Mutating a minibinder against a bacterial NRDE family protein

A tryptophan sits among the strands that form this site on the target, a bacterial NRDE family protein, with small loop residues and a few charged side chains nearby. The binder is a 71-residue minibinder. All structures and effects here are computed, not measured, and come from comparing predicted interfaces.

Target sequence: MCLLLLAVDVMPQRPLLMLGNRDEFHARASAPATAWSDLPGVIGGRDLEAGGSWLALHASGRMAAVTNIRLLNVQRGAVSRGALVRDFLAGEISAADYVAALLRRIGDFAPFNLVVADRGEAWCLESPRARAQRLLPGVHLVSNGPLDAPWPKMQRLRRNFEAAAAAQADDAALLDLLADENHPDDAALPDTGVGLERERFLSPIFIRGDAYGTRASTLAWRAADGSTGLIERRFGPGGVALR

Starting binder: MSVLDEIAEFLPPGDSYLVAPVVDGFVRFDFERDGVRRVLFVPLEELARFFDVSPVREDDGRPYVLVRRRR

Co-folded model of the target and the binder:
């Protein structure tokens, strides 16, 4: 359950940039973003229950992120969706070949969106439609529904990011875009079958709740000089910033 | 602020070196301040263009470099 913005060739000197919120139950164990002991070139937060990740990068500039699909009565898959991120970053397979191979195995997983980027291209796989597409230069958004769906939080994050990019916003200002708690009007909410009360609760970019909410806000990038980086802000129950 | 500017700001004062691990030809920097974690990888050759960087050394099989500002 997350919101992801991918910027391809938008930011000066950063050919690839991700902004994302991981929304999850506060009781679900997670590790802070750090280099992974089992894959030392990989950085990202870890899901300690499933052993995978929702957003990570490799030092070489490969990046991956996964979102869940919002549906009523979602069945657990045979394989954790977080493994999709880990497996891409553990190898050297191209983004195009990875998503093409994965199309034959989407039934192993609960429904997902996957974004993978190698050094040349970025691709999105939407498992409900069995659709893989290359992500062209520009701003792309995915949450718990279709790629670039007209969900209010996705439209709002797109507008605010484009304004921030034009203003040459720094990293802190980019991360602040993910702190937006605006609730859209009920008429604008998506209908994913979970009911209006839940659509309202899940509608902000930043979700504040005691049992469930935004757990991590992440900025990740590949720079033109070959450097990479990741910044994470962590949150606990009630949206309280963690150390 | 650029990655290089941030690294420069993190470096110890004077002629002291920062010890940084090396992974597959990338130098890793880990910063944490006020609950915000920042992890950077910089290619060793790119880092050496802007900073004074030692040859790769090992401590107990773990490669590292020493980094400081150039004059």
């Amino acid at each position: 359950m997350c919101l992801l913005l991918l910027a391809v060739d938008v930011m000066p000197q950063r050919p690839l940039l991700m902004l994302g919120n991981r929304d999850e139950f506060h009781a679900r164990a997670s590790a802070p973003a750090t280099a992974w002991s089992d894959l030392p070139g990989v950085i990202g937060g870890r899901d300690l229950e499933a052993g995978g990740s929702w957003l990570a990068l490799h030092a070489s500039g490969r990046m991956a992120a996964v979102t869940n699909i919002r549906l009523l009565n979602v069945q657990r898959g045979a394989v954790s969706r977080g493994a999709l991120v880990r497996d891409f970053l553990a190898g050297e397979i191209s983004a195009a070949d990875y998503v093409a191979a994965l199309l034959r195995r989407i039934g192993d997983f609960a429904p997902f969106n996957l974004v993978v980027a190698d050094r040349g291209e970025a691709w999105c796989l939407e498992s409900p439609r069995a659709r893989a597409q290359r992500l062209l230069p520009g701003v792309h958004l995915v949450s718990n529904g279709p790629l670039d769906a007209p969900w209010p939080k996705m439209q709002r994050l797109r507008r605010n990011f484009e304004a921030a990019a034009a203003a040459q916003a720094d990293d802190a200002a980019l991360l602040d875009l993910l702190a937006d708690e605006n609730h859209p009007d009920d008429a604008a909410l998506p209908d994913t079958g979970v009911g209006l009360e839940r659509e309202r609760f899940l509608s902000p970019i930043f979700i504040r709740g005691d049992a469930y909410g935004t757990r991590a806000s992440t900025l990740a990038w590949r720079a033109a000089d070959g450097s990479t980086g990741l910044i994470e802000r962590r949150f606990g129950p009630g949206g309280v910033a963690l150390r | 602020m650029s990655v290089l500017d941030e690294i420069a700001e993190f470096l110890p004062p004077g002629d002291s070196y920062l010890v940084a691990p090396v992974v597959d030809g990338f130098v890793r920097f880990d910063f944490e301040r006020d609950g915000v974690r920042r992890v950077l990888f910089v290619p060793l050759e790119e880092l050496a263009r802007f900073f004074d960087v030692s040859p790769v050394r090992e401590d107990d099989g773990r490669p590292y470099v020493l980094v400081r500002r150039r004059r």

The binder's third strand pairs with a target strand, with backbone hydrogen bonds from binder R37, V39 and F41 to target E232, L230 and T228, respectively. Each mutant is made from the baseline, the best design so far, and compared with it. Mutated positions always belong to the binder.

Mutant 1. V to P at position 39, with L to F at position 40, ranks far lower. The model finds no reliable placement for the binder. Proline lacks the backbone NH used in strand pairing, so it may disrupt the link to target L230, though the two mutations are not separated.

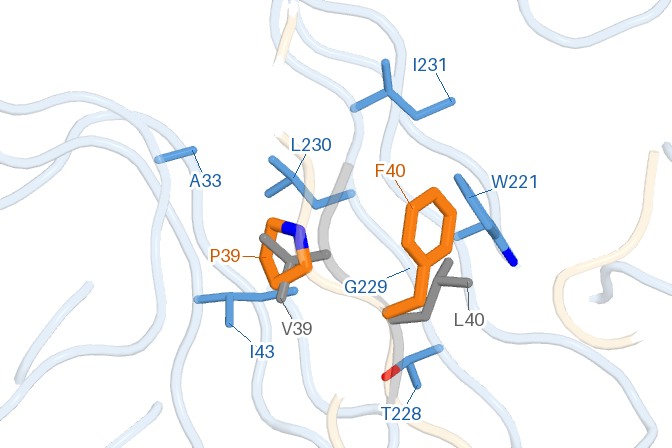
V to P at 39 and L to F at 40, overlaid on the earlier pose near target I43, W221 and L230, with old side chains gray, new ones orange and target residues blue. Dashes in these pictures mark polar contacts in a single prediction; some don't hold up in repeat predictions, and the text doesn't count them.

Mutant 2. With V to L at position 39, the modelled interaction gets stronger. Valine packs against target I43; leucine keeps that contact and the backbone bond to L230, and also reaches target A33 and T34. The longer hydrophobic side chain probably fills this space better. This becomes the baseline.

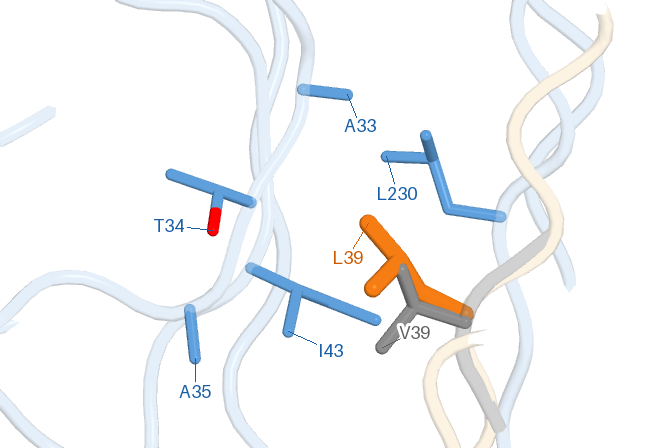
V to L at 39, with target A33, T34, I43 and L230.

Mutant 3. D to W at position 34 leaves the ranking about level. Aspartate in this loop only grazes target R243, and tryptophan only grazes L242 and R243. The large ring apparently finds little to pack against, and it is not kept.

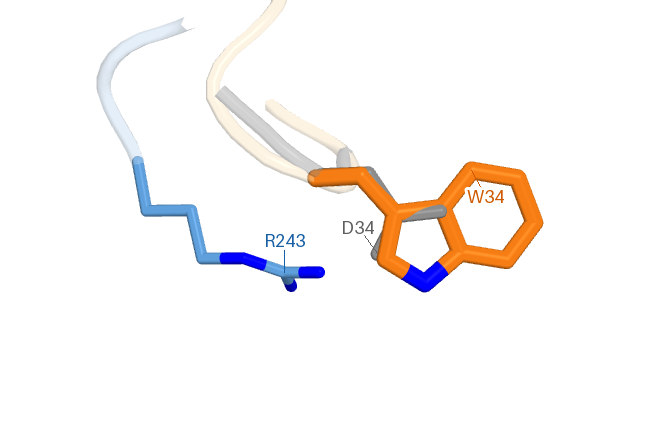
D to W at 34, beside target R243.

Mutant 4. F to S at position 41 weakens the modelled interaction. Phenylalanine rests on target G41, I43 and A59, whereas serine keeps only A59 and the backbone bond to T228. Binder R28 also loses target A35. Serine seems too short to cover this patch.

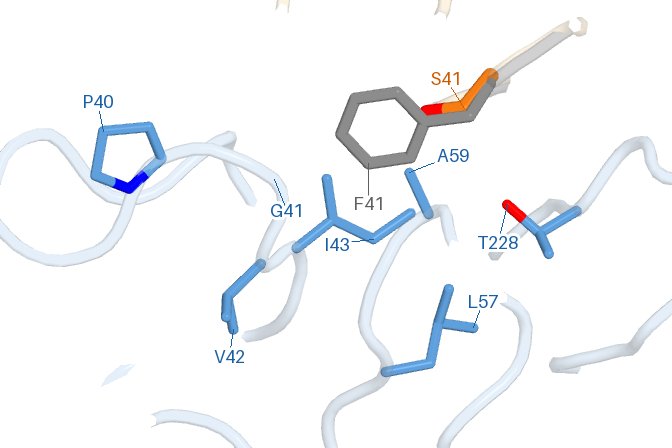
F to S at 41, with target G41, I43, A59 and T228.

Mutant 5. G to V at position 35 and R to H at position 37 make little difference to the rank. Valine packs on target A241 and L242, at a loop that glycine merely brushes. Histidine preserves arginine's hydrogen bonds to the backbones of target A33 and E232. The baseline stays.

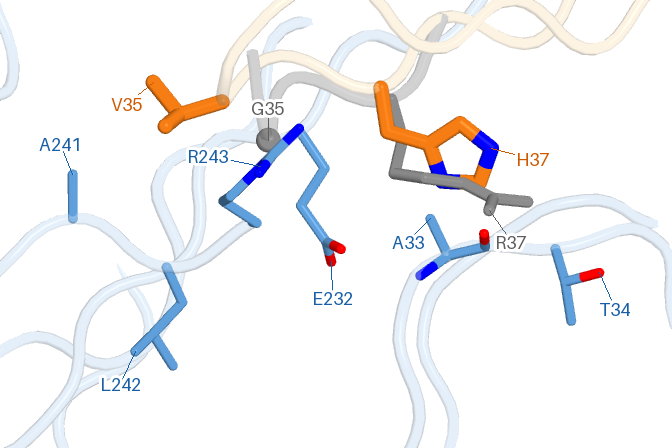
R to H at 37 and G to V at 35, with target A33, E232, A241 and L242.

Mutant 6. After F to Q at position 41, the modelled interaction is about unchanged. Glutamine still reaches target I43 and A59, and adds hydrogen bonds to T228 and the backbone of target G41. Its length and polar tip may together make up for the missing ring. The baseline retains phenylalanine.

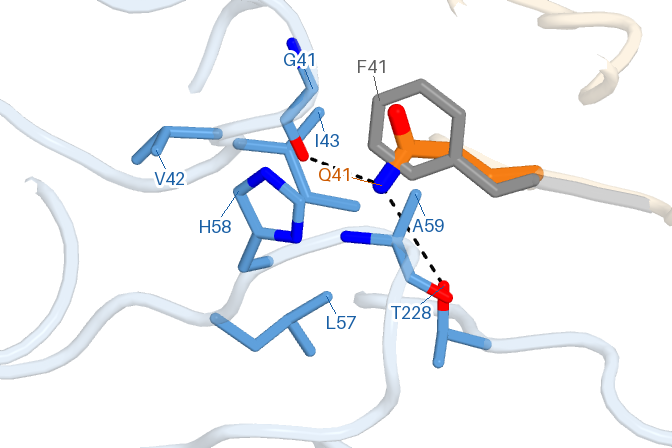
F to Q at 41, with target G41, I43, A59 and T228.

Mutant 7. V to I at position 3, V to T at 23, R to H at 28 and G to A at 35 together rank lower. Position 3 remains marginal, positions 23 and 28 still meet target P40 and A35, and the new alanine packs on target R243. These contacts do not explain the decline.

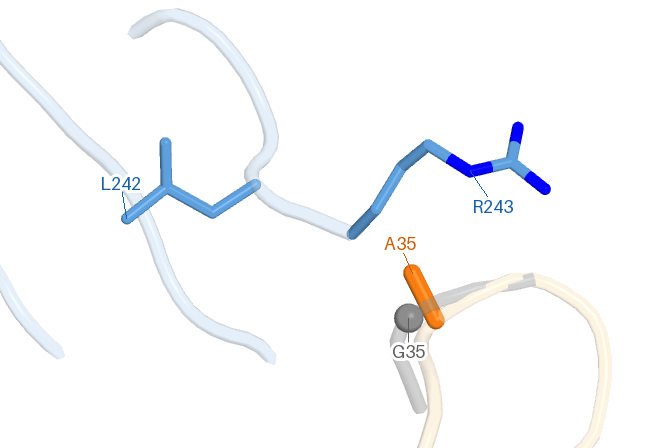
G to A at 35, beside target L242 and R243.

Mutant 8. Combining G to A at position 35, L to M at 39, F to E at 41 and V to H at 42 makes the modelled interaction much weaker. No dependable pose emerges. A charge on the largely nonpolar patch around target I43 and A59 could be costly, but any of these mutations may contribute.

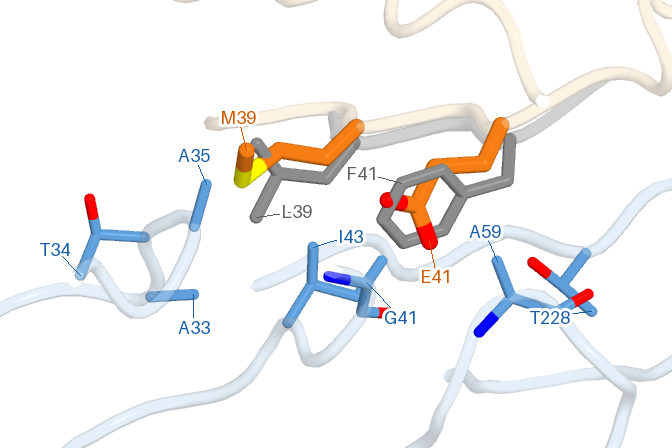
L to M at 39 and F to E at 41, with target A33, T34, I43 and A59.

Mutant 9. V to M at position 3, D to Y at 30, E to K at 32 and G to E at 35 rank about even with the baseline. Methionine settles against target S227 and glutamate against A241 and L242, while positions 30 and 32 stay at the fringe. This extra peripheral packing brings no net gain, and none of the mutations is retained.

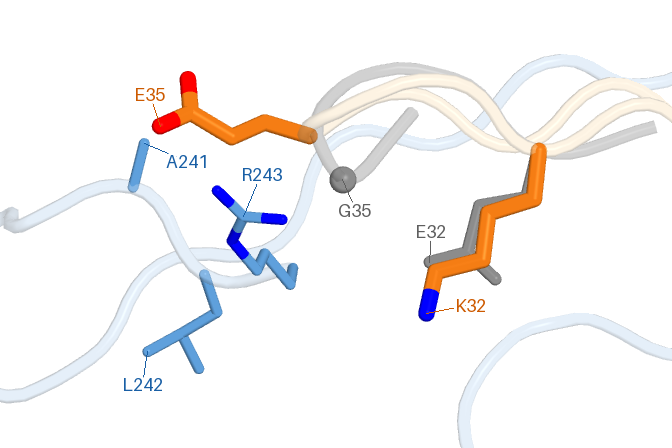
G to E at 35 and E to K at 32, with target A241, L242 and R243.

Mutant 10. L to Y at position 40, with E to R at position 45, ranks higher. Leucine contacts target W221; tyrosine also covers G229, where the absence of a side chain plausibly leaves room for a flat ring. Binder R37 gains target P32, while binder R38 loses its salt bridge to D171. Position 45 has no lasting contact before or after, so tyrosine is the likelier cause, although it is not tested alone. Both mutations enter the baseline.

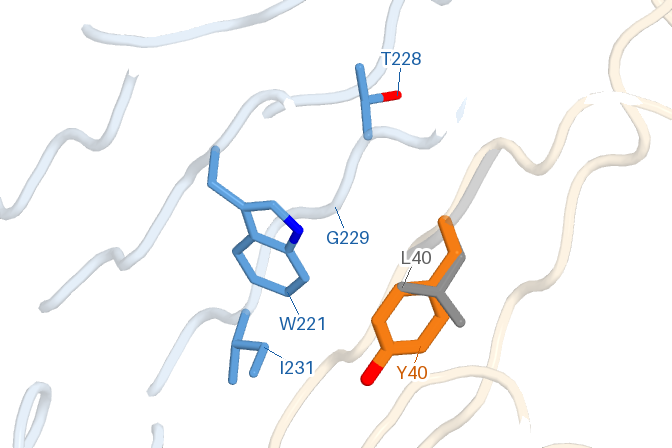
L to Y at 40, with target W221, G229 and I231.

Mutant 11. V to I at position 36 has essentially no effect on the modelled interaction. Both side chains lie against target R233, and the added carbon finds no new partner here. The baseline keeps valine.

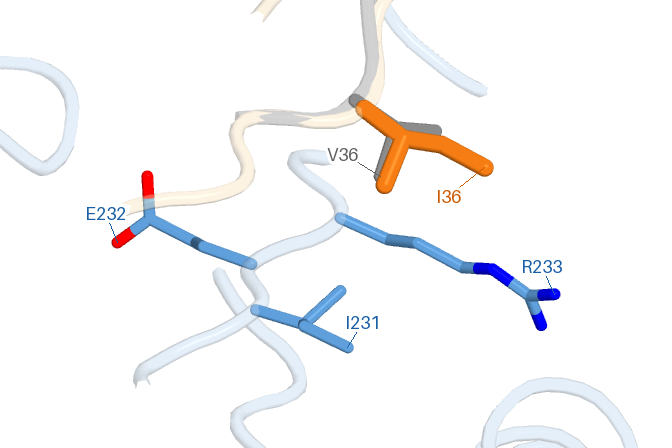
V to I at 36, with target I231, E232 and R233.

Mutant 12. With V to H at position 36 and Y to L at position 40, the design ranks far lower. Histidine still meets target R233, while leucine keeps W221 but gives up G229. Binder R38 regains its salt bridge to target D171 but also comes near the like-charged R14. Losing the tyrosine and making position 36 polar may both matter.

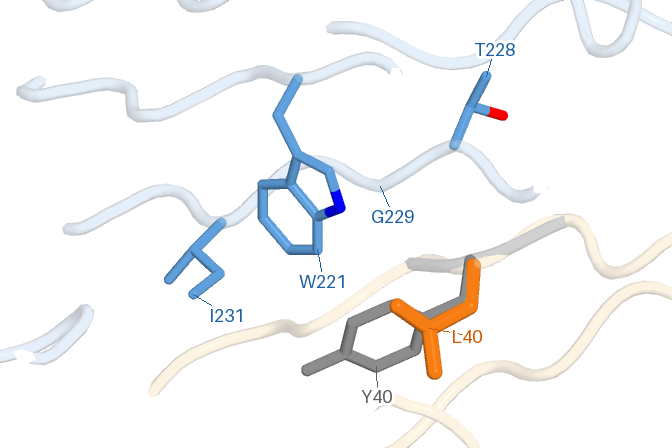
Y to L at 40, with target W221, G229 and I231.

Mutant 13. L to I at position 39, with Y to L at position 40, gives a weaker modelled interaction. Isoleucine preserves the contacts with target A33, T34, I43 and L230, but position 40 again loses G229, and binder R37 loses P32. This fits a preference for tyrosine, though isoleucine's different shape could also contribute.

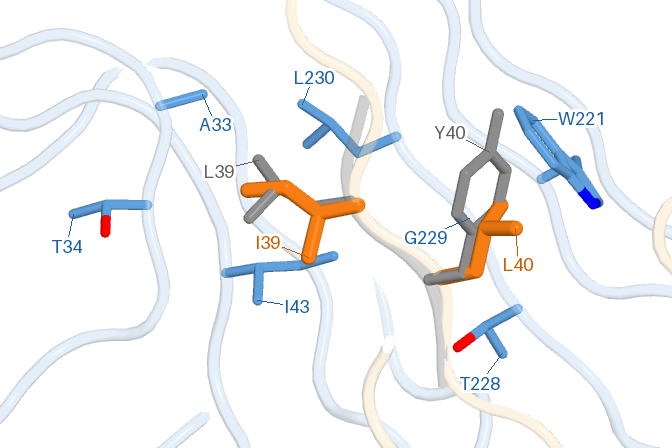
L to I at 39 and Y to L at 40, with target A33, I43, W221 and G229.

Mutant 14. V to M at position 3, V to I at 36, E to D at 46 and D to R at 59 strengthen the modelled interaction. Isoleucine now reaches beyond target R233 to A172, L175 and I231, and binder Y40 also gains I231. The shorter aspartate draws back from target D225, perhaps easing repulsion. Methionine skims S227, and position 59 stays out of steady contact. Isoleucine alone changed little in mutant 11, so the gain belongs to the combination, which becomes the baseline.

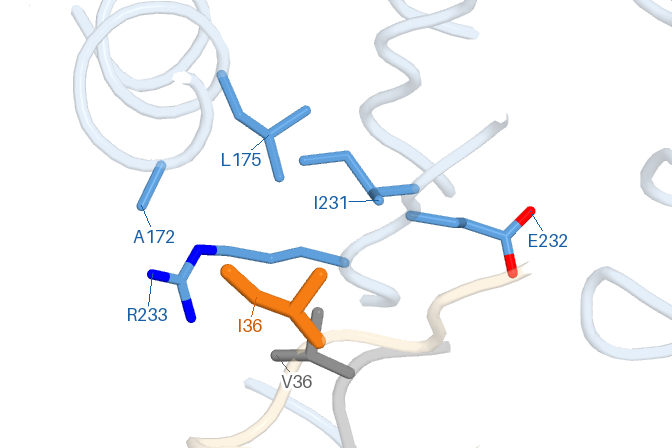
V to I at 36, with target A172, L175, I231 and R233.

Mutant 15. F to H at position 41 ranks about the same. Histidine gives up phenylalanine's packing on target G41 and L57, but holds I43 and A59 and adds a hydrogen bond to T228. As with glutamine, a polar side chain with enough reach appears to compensate. Phenylalanine stays.

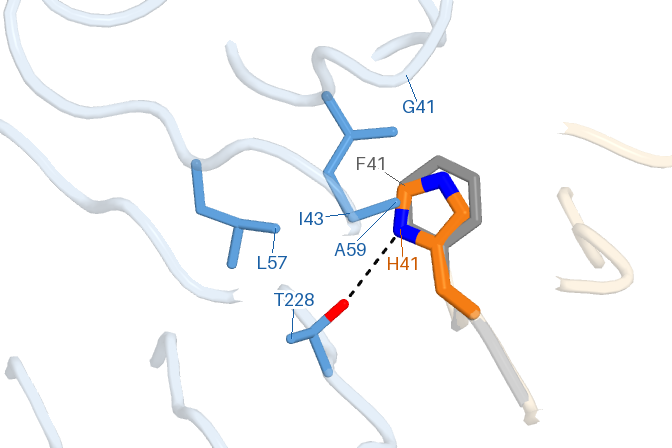
F to H at 41, with target G41, I43, L57, A59 and T228.

Mutant 16. F to T at position 41 and F to E at position 50 weaken the modelled interaction sharply. Threonine hydrogen-bonds to target T228 but loses the packing on G41, I43, L57 and A59, and binder I36 and Y40 both leave target I231. This echoes the short serine. Position 50 makes no steady target contact, but a charge there might disturb the binder's own fold.

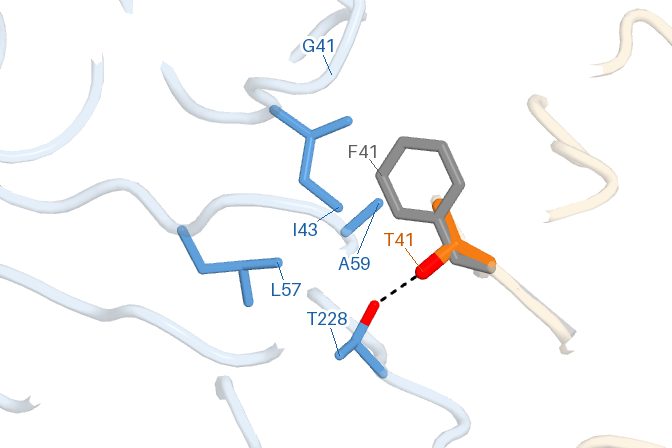
F to T at 41, with target G41, I43, L57, A59 and T228.

Mutant 17. D to K at position 24 and R to N at position 37 leave the rank roughly where it is. Position 24 loses a faint contact with target H58. Asparagine keeps the backbone pairing with target E232 and trades arginine's hydrogen bond to A33 for another to E232, apparently an even exchange. Neither mutation is kept.

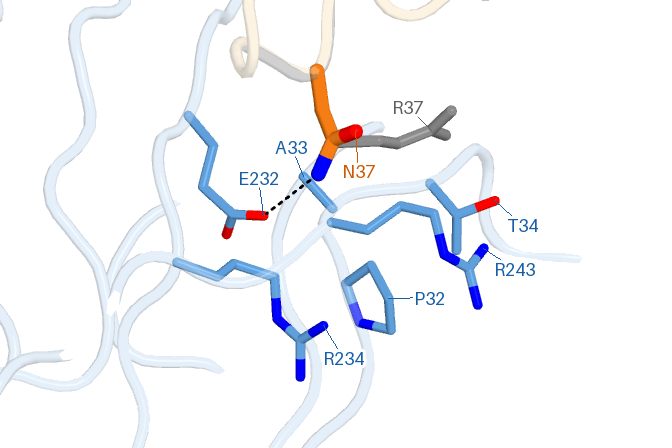
R to N at 37, with target A33, E232 and R234.

The best design is mutant 14, which carries M3, I36, L39, Y40, R45, D46 and R59. It ranks far higher than the starting binder, and its interface is predicted with confidence.

Final binder: MSMLDEIAEFLPPGDSYLVAPVVDGFVRFDFERDGIRRLYFVPLRDLARFFDVSPVRERDGRPYVLVRRRR

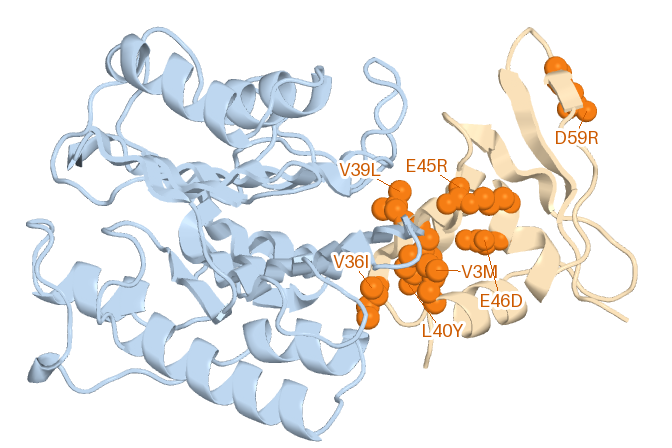
The final complex, with the target pale blue, the binder pale orange and side chains that differ from the start as orange spheres.

For this target, the predictions favor a binder strand whose positions 37, 39 and 41 pair with the backbone of target E232, L230 and T228. Position 39 favors leucine, which spans target A33, T34 and I43. Position 41 needs enough length to reach target I43 and A59, and phenylalanine, glutamine and histidine all serve. On the strand's other face, the higher-ranking designs place tyrosine at 40 over target W221 and G229. The best also has isoleucine at 36 against target A172, L175 and I231, though this helps only in combination. Position 37 tolerates several polar side chains, and extra bulk at loop positions 34 and 35 brings no evident benefit.

The predictions argue against short side chains at 41. With less certainty, since these come in combinations, they also disfavor proline in the paired strand, a negative charge at 41 or 50, histidine at 36 and giving up the ring at 40.